Designing a minibinder against a lipocalin-like protein

The surface that the binder covers on this lipocalin-like protein from Flavobacteriaceae is built from beta strands and the loops around them. The strands offer many aromatic and aliphatic side chains, while the loops mix charged and polar groups with further hydrophobic ones.

The target sequence is: MSCNSNRKLEGTWIGAYSYSENVDSSMSLPLRTLVTFENDKYFAKNFKYDYRSERDYEKGTYKFKWNKIFHNSDNEFAYEVAIINTDSLVLKGNDGSNNAVLKKLNDSLKNQSKNVKLVGKRFLSKSVKNTDLNKVAYDTLSFVNDSILIKKSDKTRNPGTRWERFKQNGFDIIFMEMEIPLIIRNKDKNKIYLTGFHKKRYEIELTELK

The starting minibinder, 63 residues long, is: MYIEVFGIRIMDGDSPEYLRILLYWQYYNDGDPYLEKVIKAYENDPDHKDVVEDFLKFVEERK

The predicted pose of the binder on its target:
Amino acid sequence: MSCNSNRKLEGTWIGAYSYSENVDSSMSLPLRTLVTFENDKYFAKNFKYDYRSERDYEKGTYKFKWNKIFHNSDNEFAYEVAIINTDSLVLKGNDGSNNAVLKKLNDSLKNQSKNVKLVGKRFLSKSVKNTDLNKVAYDTLSFVNDSILIKKSDKTRNPGTRWERFKQNGFDIIFMEMEIPLIIRNKDKNKIYLTGFHKKRYEIELTELK
Amino acid sequence: MYIEVFGIRIMDGDSPEYLRILLYWQYYNDGDPYLEKVIKAYENDPDHKDVVEDFLKFVEERK
């Protein structure tokens, strides 16, 4: 009987953060990726404007055995799974410098963003700036077009405020520069609720401005 | 620079670029105690000290 390991990976996983063991693991960066494992296949989508690459996705087949993920079952490369449980996946690279933490998206989040429109609109954004829930931040976000976002917080040194909306398996994701990836959870009248994960759960509420 | 594993793109954690982005990420997220820890870890590393110095200059200019 074959191991049933591929089933443990099945689902859609949103990037939380990346870290290096050669740097204190408490020092981490947002990981702007979405990865789906399904029917022995994977699809990995990266934020279009990260890393200036010609292609922002990869797909193929995989096998999960002995806590390792192999490409195309040919065993040419392995990604070690250090932790896997119901909501978290920790992948360690070959030399400990390129590790990834992802969070599993609950199926209840599928198809919750019906009729959410962002382009051409302005929003008041209410968010927690860090994991301290007593610290709330307000920004104005203007979604100019499919790739340009104007954020009125006057803190950015990034000349591009690039963003991308991506939908996969019923999950509706927003990628943007200088931010963790966010899933659109739902819409209630003129409010849109977004969730992301870094070290902890992160909530953003967008209220449409006239 | 990044490393791509299984299609997941991860910035090389040993690179000065990783440190630069890390410092600005921590700064824009309210300069929590991780910022001091990161600076202390790299301020005397020849491969990374220029990034730390650039960042400290940036912070001083915005006071």
């Amino acid at each position: 009987m074959s191991c049933n390991s591929n089933r443990k990976l099945e689902g859609t996983w949103i990037g939380a953060y990346s870290y290096s063991e050669n740097v204190d693991s408490s020092m981490s960066l947002p990981l702007r990726t979405l990865v789906t494992f399904e029917n022995d296949k994977y699809f990995a989508k990266n934020f279009k404007y990260d890393y200036r690459s010609e292609r922002d996705y990869e797909k193929g087949t995989y096998k999960f055995k002995w806590n390792k993920i192999f490409h195309n079952s040919d065993n040419e490369f392995a990604y070690e799974v250090a932790i896997i449980n119901t909501d978290s996946l920790v992948l360690k690279g070959n030399d400990g410098s390129n590790n990834a933490v992802l969070k599993k998206l609950n199926d209840s989040l599928k198809n919750q963003s019906k009729n959410v429109k962002l382009v051409g609109k302005r929003f008041l954004s209410k968010s927690v700036k860090n994991t301290d829930l007593n610290k709330v931040a307000y920004d104005t976000l203007s979604f100019v077009n499919d790739s340009i976002l104007i954020k009125k917080s006057d803190k950015t040194r990034n000349p591009g405020t690039r963003w991308e909306r991506f939908k996969q398996n019923g999950f509706d994701i927003i990628f943007m520069e200088m931010e963790i990836p966010l899933i659109i959870r739902n819409k209630d009248k003129n409010k849109i609720y977004l969730t992301g994960f870094h070290k902890k759960r992160y909530e953003i509420e967008l209220t449409e401005l006239k | 620079m990044y490393i791509e594993v299984f299609g997941i793109r991860i910035m090389d954690g040993d690179s000065p670029e990783y440190l630069r982005i890390l410092l600005y990420w921590q700064y824009y997220n309210d300069g929590d105690p991780y910022l001091e820890k990161v600076i202390k870890a790299y301020e005397n590393d020849p491969d990374h000290k220029d990034v730390v110095e650039d960042f400290l200059k940036f912070v001083e200019e915005r006071k």

The binder sets a beta hairpin against target strand residues such as F37, N46 and Y79, and two helices against target loop residues such as M27, L29 and M178. All structures and outcomes here are computed rather than measured, with each effect inferred by comparing how predicted interfaces rate. Each mutant is made from, and judged against, the best design so far, which we call the working design.

1. What does G7->K + I10->L do to the starting binder? The mutant ranks far lower and is dropped. Binder G7, in the hairpin turn, hydrogen bonds through its backbone to target N46 and E58, while I10, in the second strand, rests against target Y79, N98 and A100. The mutant cannot be placed reliably, so its contacts are unknown. The turn may need backbone angles that glycine adopts easily, but either mutation could be responsible.

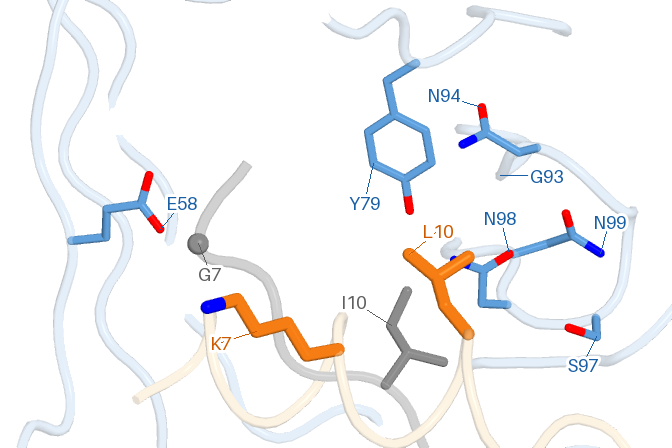
Binder G7->K + I10->L is overlaid on the working design's pose near target E58, Y79 and N98, with old side chains gray, new ones orange and target residues blue. In every panel, a dashed line is a polar contact in that particular model; the text goes by what most predictions agree on, which may be fewer bonds.

2. How does F6->H + K37->D fare? It underperforms badly in silico. Binder F6 reaches from the turn into a hydrophobic cluster of target F37, Y42, Y62, I69 and H71. Binder K37, in the second helix, forms a salt bridge with target D24 and a hydrogen bond with S26. No trustworthy pose emerges, but there are two plausible costs: histidine is more polar than phenylalanine, and aspartate would face a like charge.

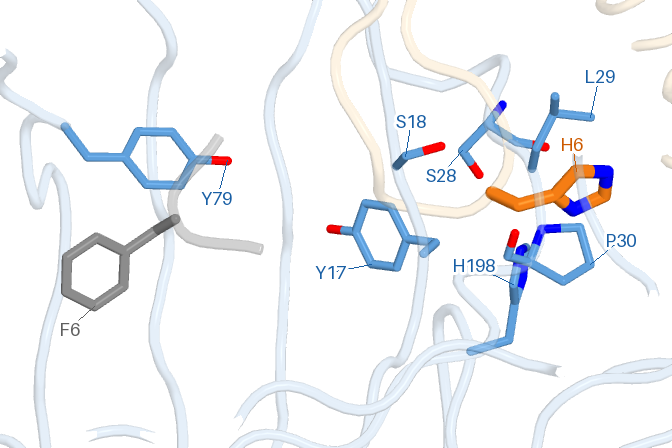
Binder F6->H is shown with the mutant laid onto the working design's pose, alongside target Y17, L29, P30 and Y79.

3. What about R9->K + Y28->E + Y42->V? This combination ranks far below the working design. Binder R9, in the second strand, hydrogen bonds with target N46, S53 and the R55 backbone. On the helices, binder Y28 meets target T156 and M178, and binder Y42 meets target V23. Lysine may not reproduce arginine's spread of hydrogen bonds, and two aromatic rings are gone, but the mutant's placement is too uncertain to show what matters.

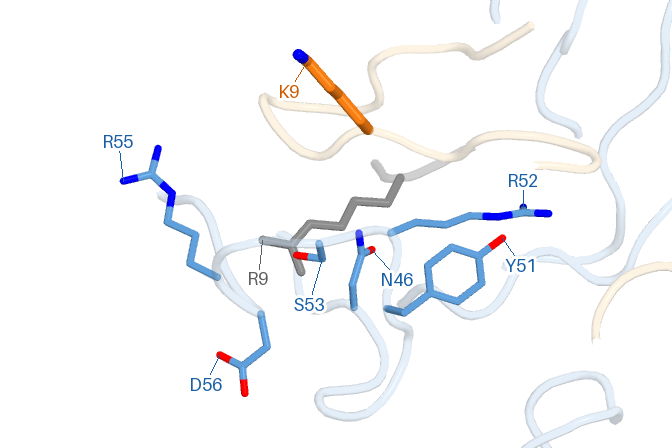
Binder R9->K is shown with target N46, Y51, S53 and R55.

4. Where does F6->K + Y24->W rank? It ranks lower. Binder Y24, in the first helix, only grazes target M178, whereas F6 is surrounded by the target's hydrophobic cluster. Burying a charged lysine there would probably be costly, although the mutant has no dependable pose and the tryptophan may contribute too.

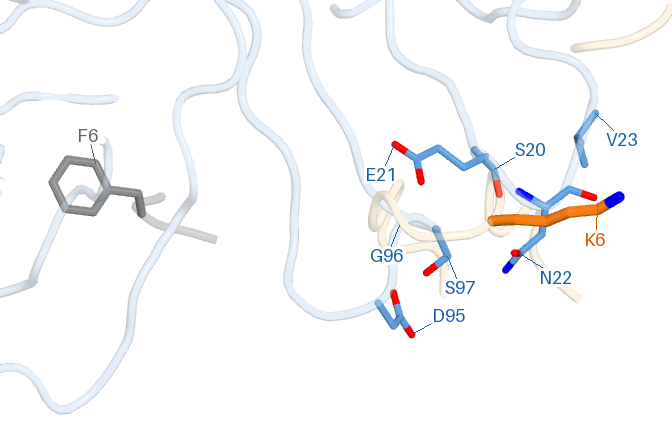
Binder F6->K is shown with the mutant superimposed on the working design's pose, alongside target S20, N22, V23 and S97.

5. Does Y2->P + F6->R help or hurt? The mutant underperforms by a wide margin in silico. Binder Y2, in the first strand, lies against target Y51, and proline there removes both an aromatic ring and a backbone hydrogen bond donor. Arginine replaces the turn's hydrophobic ring with a charge. Either could explain the result, and the predicted arrangement is too doubtful to supply new contacts.

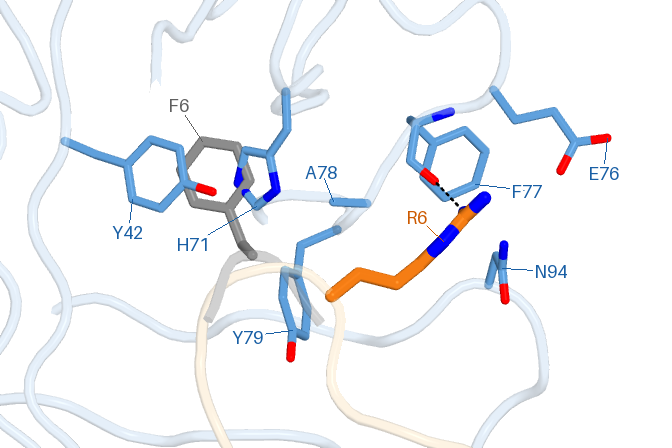
Binder F6->R appears with target Y42, H71, F77 and Y79.

6. What follows from R9->M + Y18->R? The result ranks lower than the working design. Methionine cannot make the side-chain hydrogen bonds of binder R9. Binder Y18, in the first helix, both leans on target L29 and hydrogen bonds to the M27 backbone, a double role that flexible arginine may fill poorly. Both explanations are inferences, since the mutant finds no convincing position on the target.

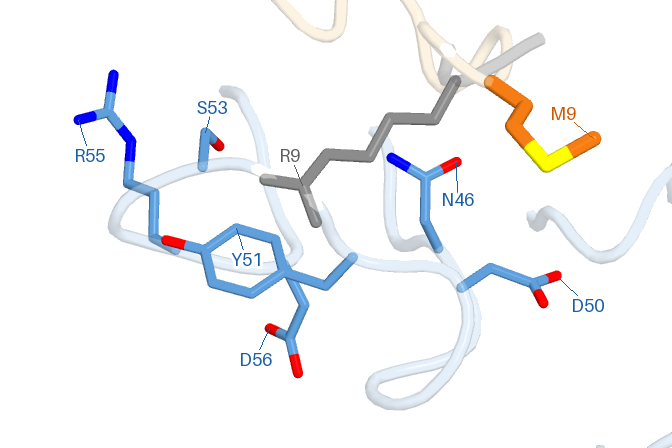
Binder R9->M is drawn with target N46, Y51, S53 and R55.

7. How does I8->G + D14->Q compare? It underperforms in silico, so we keep the starting design. Binder I8, in the second strand, contacts target L31 and V35, while D14, in the following loop, hydrogen bonds to target N22. Glycine removes a hydrophobic side chain and may loosen the strand, and glutamine changes the reach and charge of the loop residue. Where this mutant would sit remains unresolved.

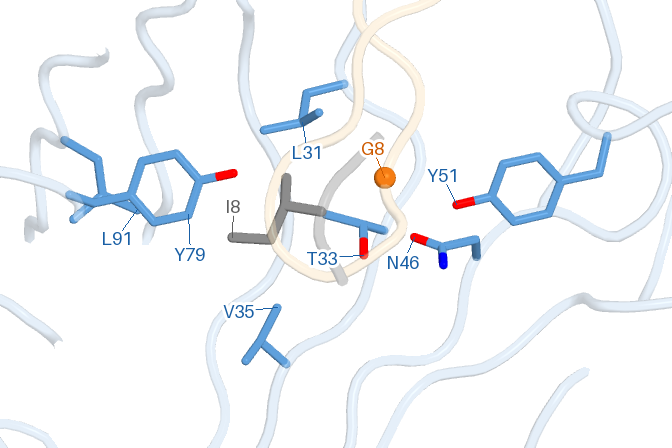
Binder I8->G is shown with target L31, T33, V35 and N46.

8. What happens with V5->M + L22->W + N29->Q? This mutant ranks far higher and becomes the working design. In the first strand, binder V5 contacts target Y79, and the longer methionine also reaches L91 and K92. In the first helix, binder W22 keeps leucine's partners, target M27 and L29, while Q29 gives up a marginal contact with target K129. Elsewhere, binder F6, I8 and M11 gain contacts with target Y79, T33 and L29, respectively. Fuller hydrophobic packing is a reasonable explanation, though the credit belongs to the three mutations together.

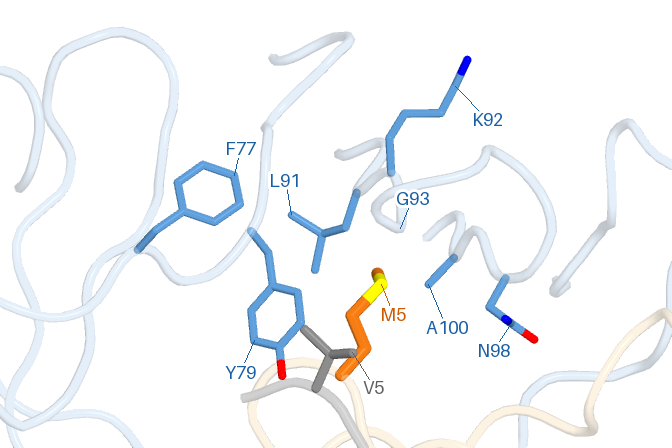
Binder V5->M appears with target Y79, L91 and K92.

9. What does I3->Q + M11->L bring? It outperforms the working design in silico, and both mutations are carried forward. In the first strand, binder Q3 retains isoleucine's contact with target N98, adds F77, Y79, G93 and N94, and hydrogen bonds to Y79 and the N94 backbone. An amide seems well suited to this stretch of target loop backbone. In the second strand, binder position 11 exchanges target L29 and Y51 for R52. Binder E4 also gains a salt bridge with target R55, while binder F6 trades target Y62 and I69 for V35 and a backbone hydrogen bond to N46.

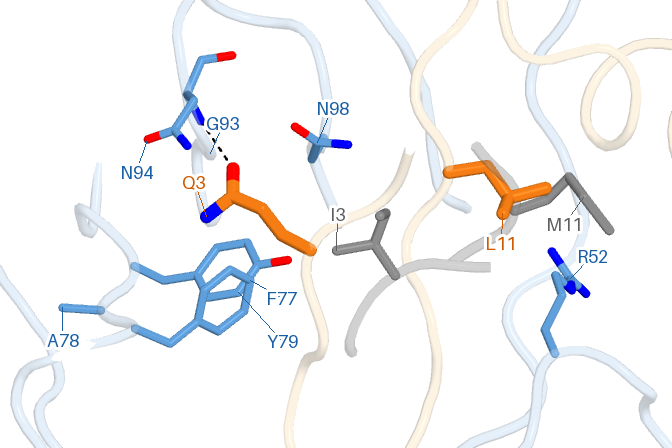
Binder I3->Q + M11->L is shown with target R52, Y79, N94 and N98.

10. Where does F6->V + Y18->H + R20->M land? It ranks much lower and is set aside. Valine offers less surface than binder F6 to target V35, F37, Y42 and H71, and histidine may fall short of the hydrogen bond from binder Y18 to the target's M27 backbone. Binder R20, in the first helix, only brushes target Y51, making it a less obvious suspect. Without a credible pose, we cannot check any of this.

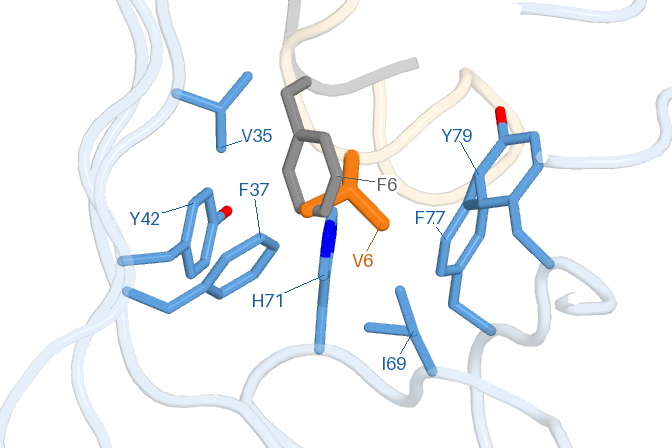
Binder F6->V is drawn with target V35, F37, Y42 and H71.

11. What is the effect of Y18->A + W25->H, both in the first helix? The pair underperforms heavily in silico. Binder Y18 covers target V23, M27 and L29, whereas alanine scarcely reaches L29 and loses the hydrogen bond. Binder W25 spans target P30, L133, M178, E179 and I180, of which histidine keeps only P30. The binder also shifts, and its E4 loses the salt bridge to target R55. Together, the large rings appear to hold this helix against the target's loops.

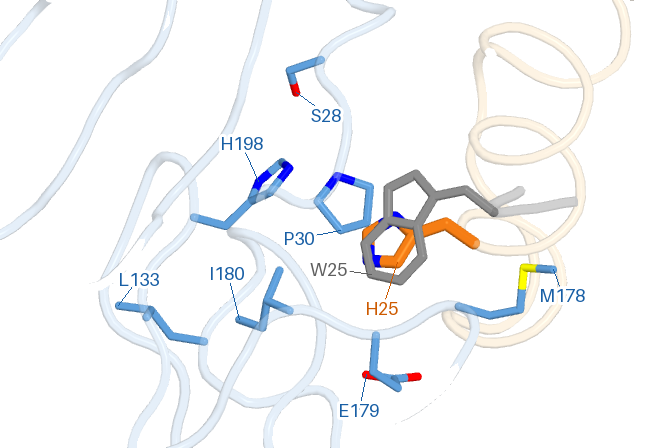
Binder W25->H appears with target P30, L133, M178 and I180.

12. How does the design respond to M5->Y + I10->S? It falls far lower in rank. Binder M5 nestles among target L31, Y79, L91, A100 and L102, but tyrosine meets H71 and A78 instead, in a displaced pose. Binder I10 contacts target S18, N98 and N99, while serine hardly reaches N98. A rigid ring may not fit where flexible methionine does, and serine may be too small and polar, though the two effects cannot be separated.

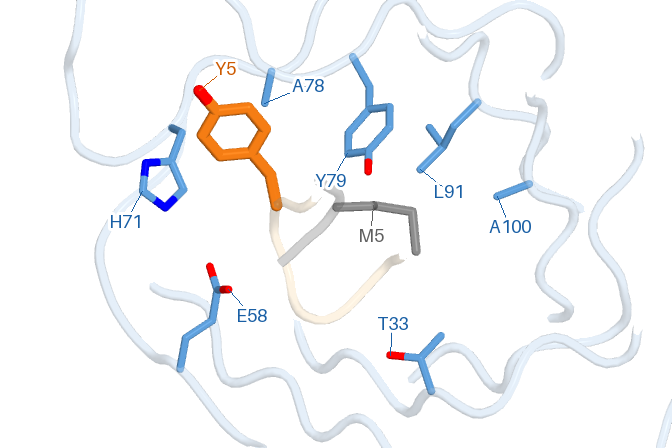
Binder M5->Y is shown with target H71, A78, Y79 and L91.

13. What comes of I8->V + I21->L? The mutant ranks higher and takes over as the working design. Binder V8 keeps target N46 but gives up isoleucine's contacts with L31 and R52. In the first helix, binder L21 retains target L29 and R52 and adds Y51. Target S26 also gains a backbone hydrogen bond from binder W22 and a contact with binder Y34. Both mutations preserve hydrophobic character, so the gain may reflect a closer match of shapes.

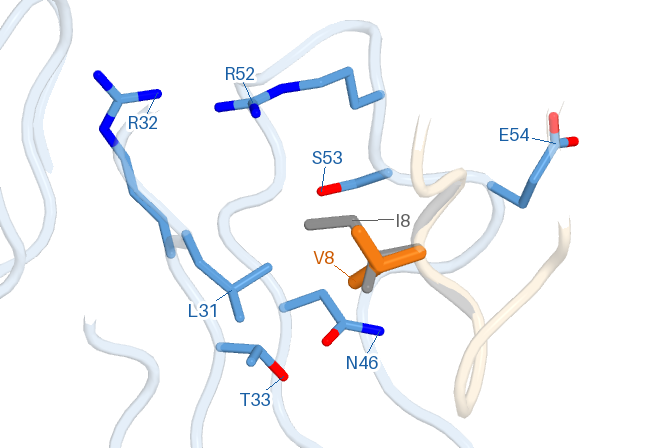
Binder I8->V is drawn with target L31, N46 and R52.

14. What should we expect from R9->N + D12->Y? In silico, it underperforms sharply. Binder R9 now forms a salt bridge with target E54 and a hydrogen bond to the Y51 backbone. Asparagine keeps the backbone pairing with target R52, but loses the Y51 bond and offers E54 only a neutral hydrogen bond. In the binder's loop, Y12 touches target N98 without aspartate's hydrogen bond, and G13 loses its bond to target S97. The weakening of these polar links probably outweighs the new contacts of binder F6 with target A44 and Y79.

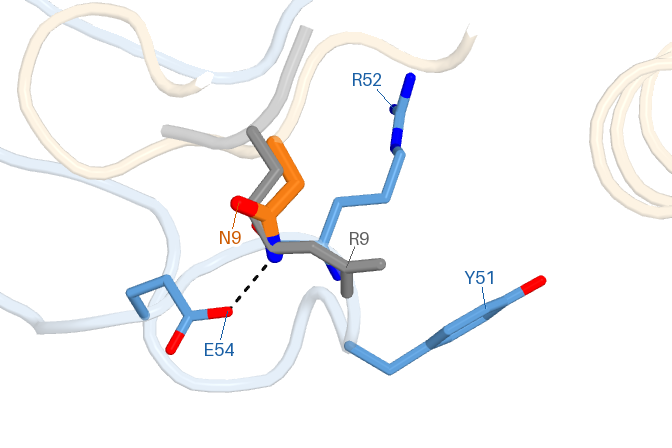
Binder R9->N appears with target Y51, R52 and E54.

15. How does D14->Q + Y34->W turn out? It ranks about level with the working design, which stays as it is. Binder D14 now only skims target V23, whereas glutamine hydrogen bonds to the N22 backbone. In the second helix, binder W34 adds target D24 to tyrosine's contact with S26. Meanwhile, binder D12 switches its hydrogen bond from target N98 to N22, and binder G13 loses its bond to target S97, so gains and losses may cancel.

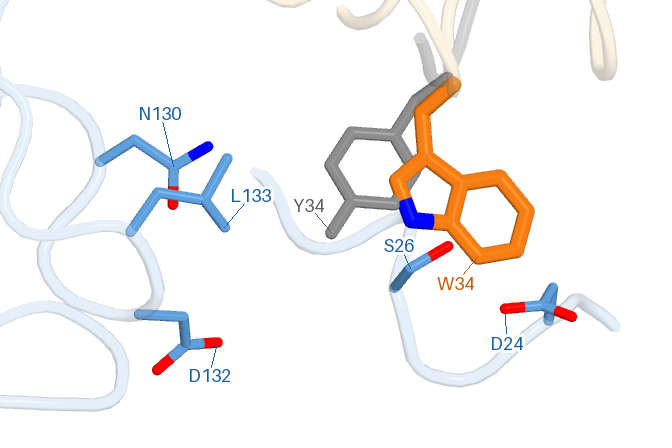
Binder Y34->W is shown with target D24, S26 and L133.

The best design overall is mutant 13, which carries I3->Q + V5->M + I8->V + M11->L + I21->L + L22->W + N29->Q. It ranks far higher than the start, and its interface is predicted with confidence.

Its sequence is: MYQEMFGVRILDGDSPEYLRLWLYWQYYQDGDPYLEKVIKAYENDPDHKDVVEDFLKFVEERK

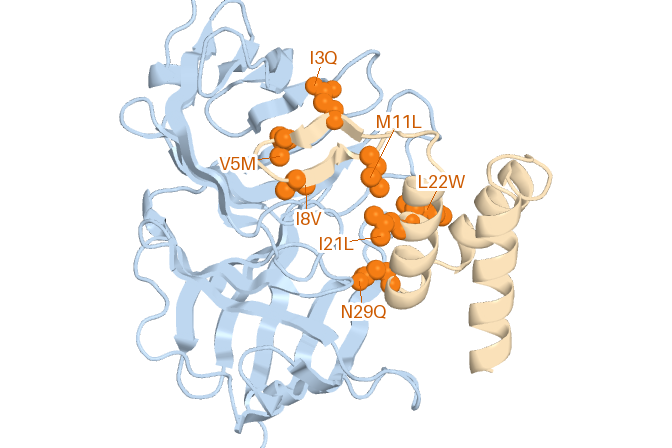
The whole final complex is shown with the target pale blue, the binder pale orange and the side chains that differ from the start as orange spheres.

So what does this target want from a binder? Because every mutant combines mutations, preferences at single positions remain inferences. In the hairpin, the predictions favor a flexible hydrophobic side chain at position 5 against target L31, Y79 and L91, phenylalanine at 6 against target F37, Y42 and H71, glycine at 7, and aliphatic residues at 8, 10 and 11. Around these they favor polar partners for the target's loops: glutamine at 3 for N94, arginine at 9 for E54 and the Y51 backbone, and aspartate at 12 for N98.

On the helices, the predictions favor large aromatics at 18 and 22 over target M27 and L29, leucine at 21 beside target Y51, tryptophan at 25 against target P30, M178 and I180, and a positive charge at 37 opposite target D24. They disfavor combinations that put a charged, polar or small residue at binder position 6, replace G7 or R9, shrink the rings at 18 and 25, or swap the hairpin's aliphatic side chains for glycine, serine or a rigid ring.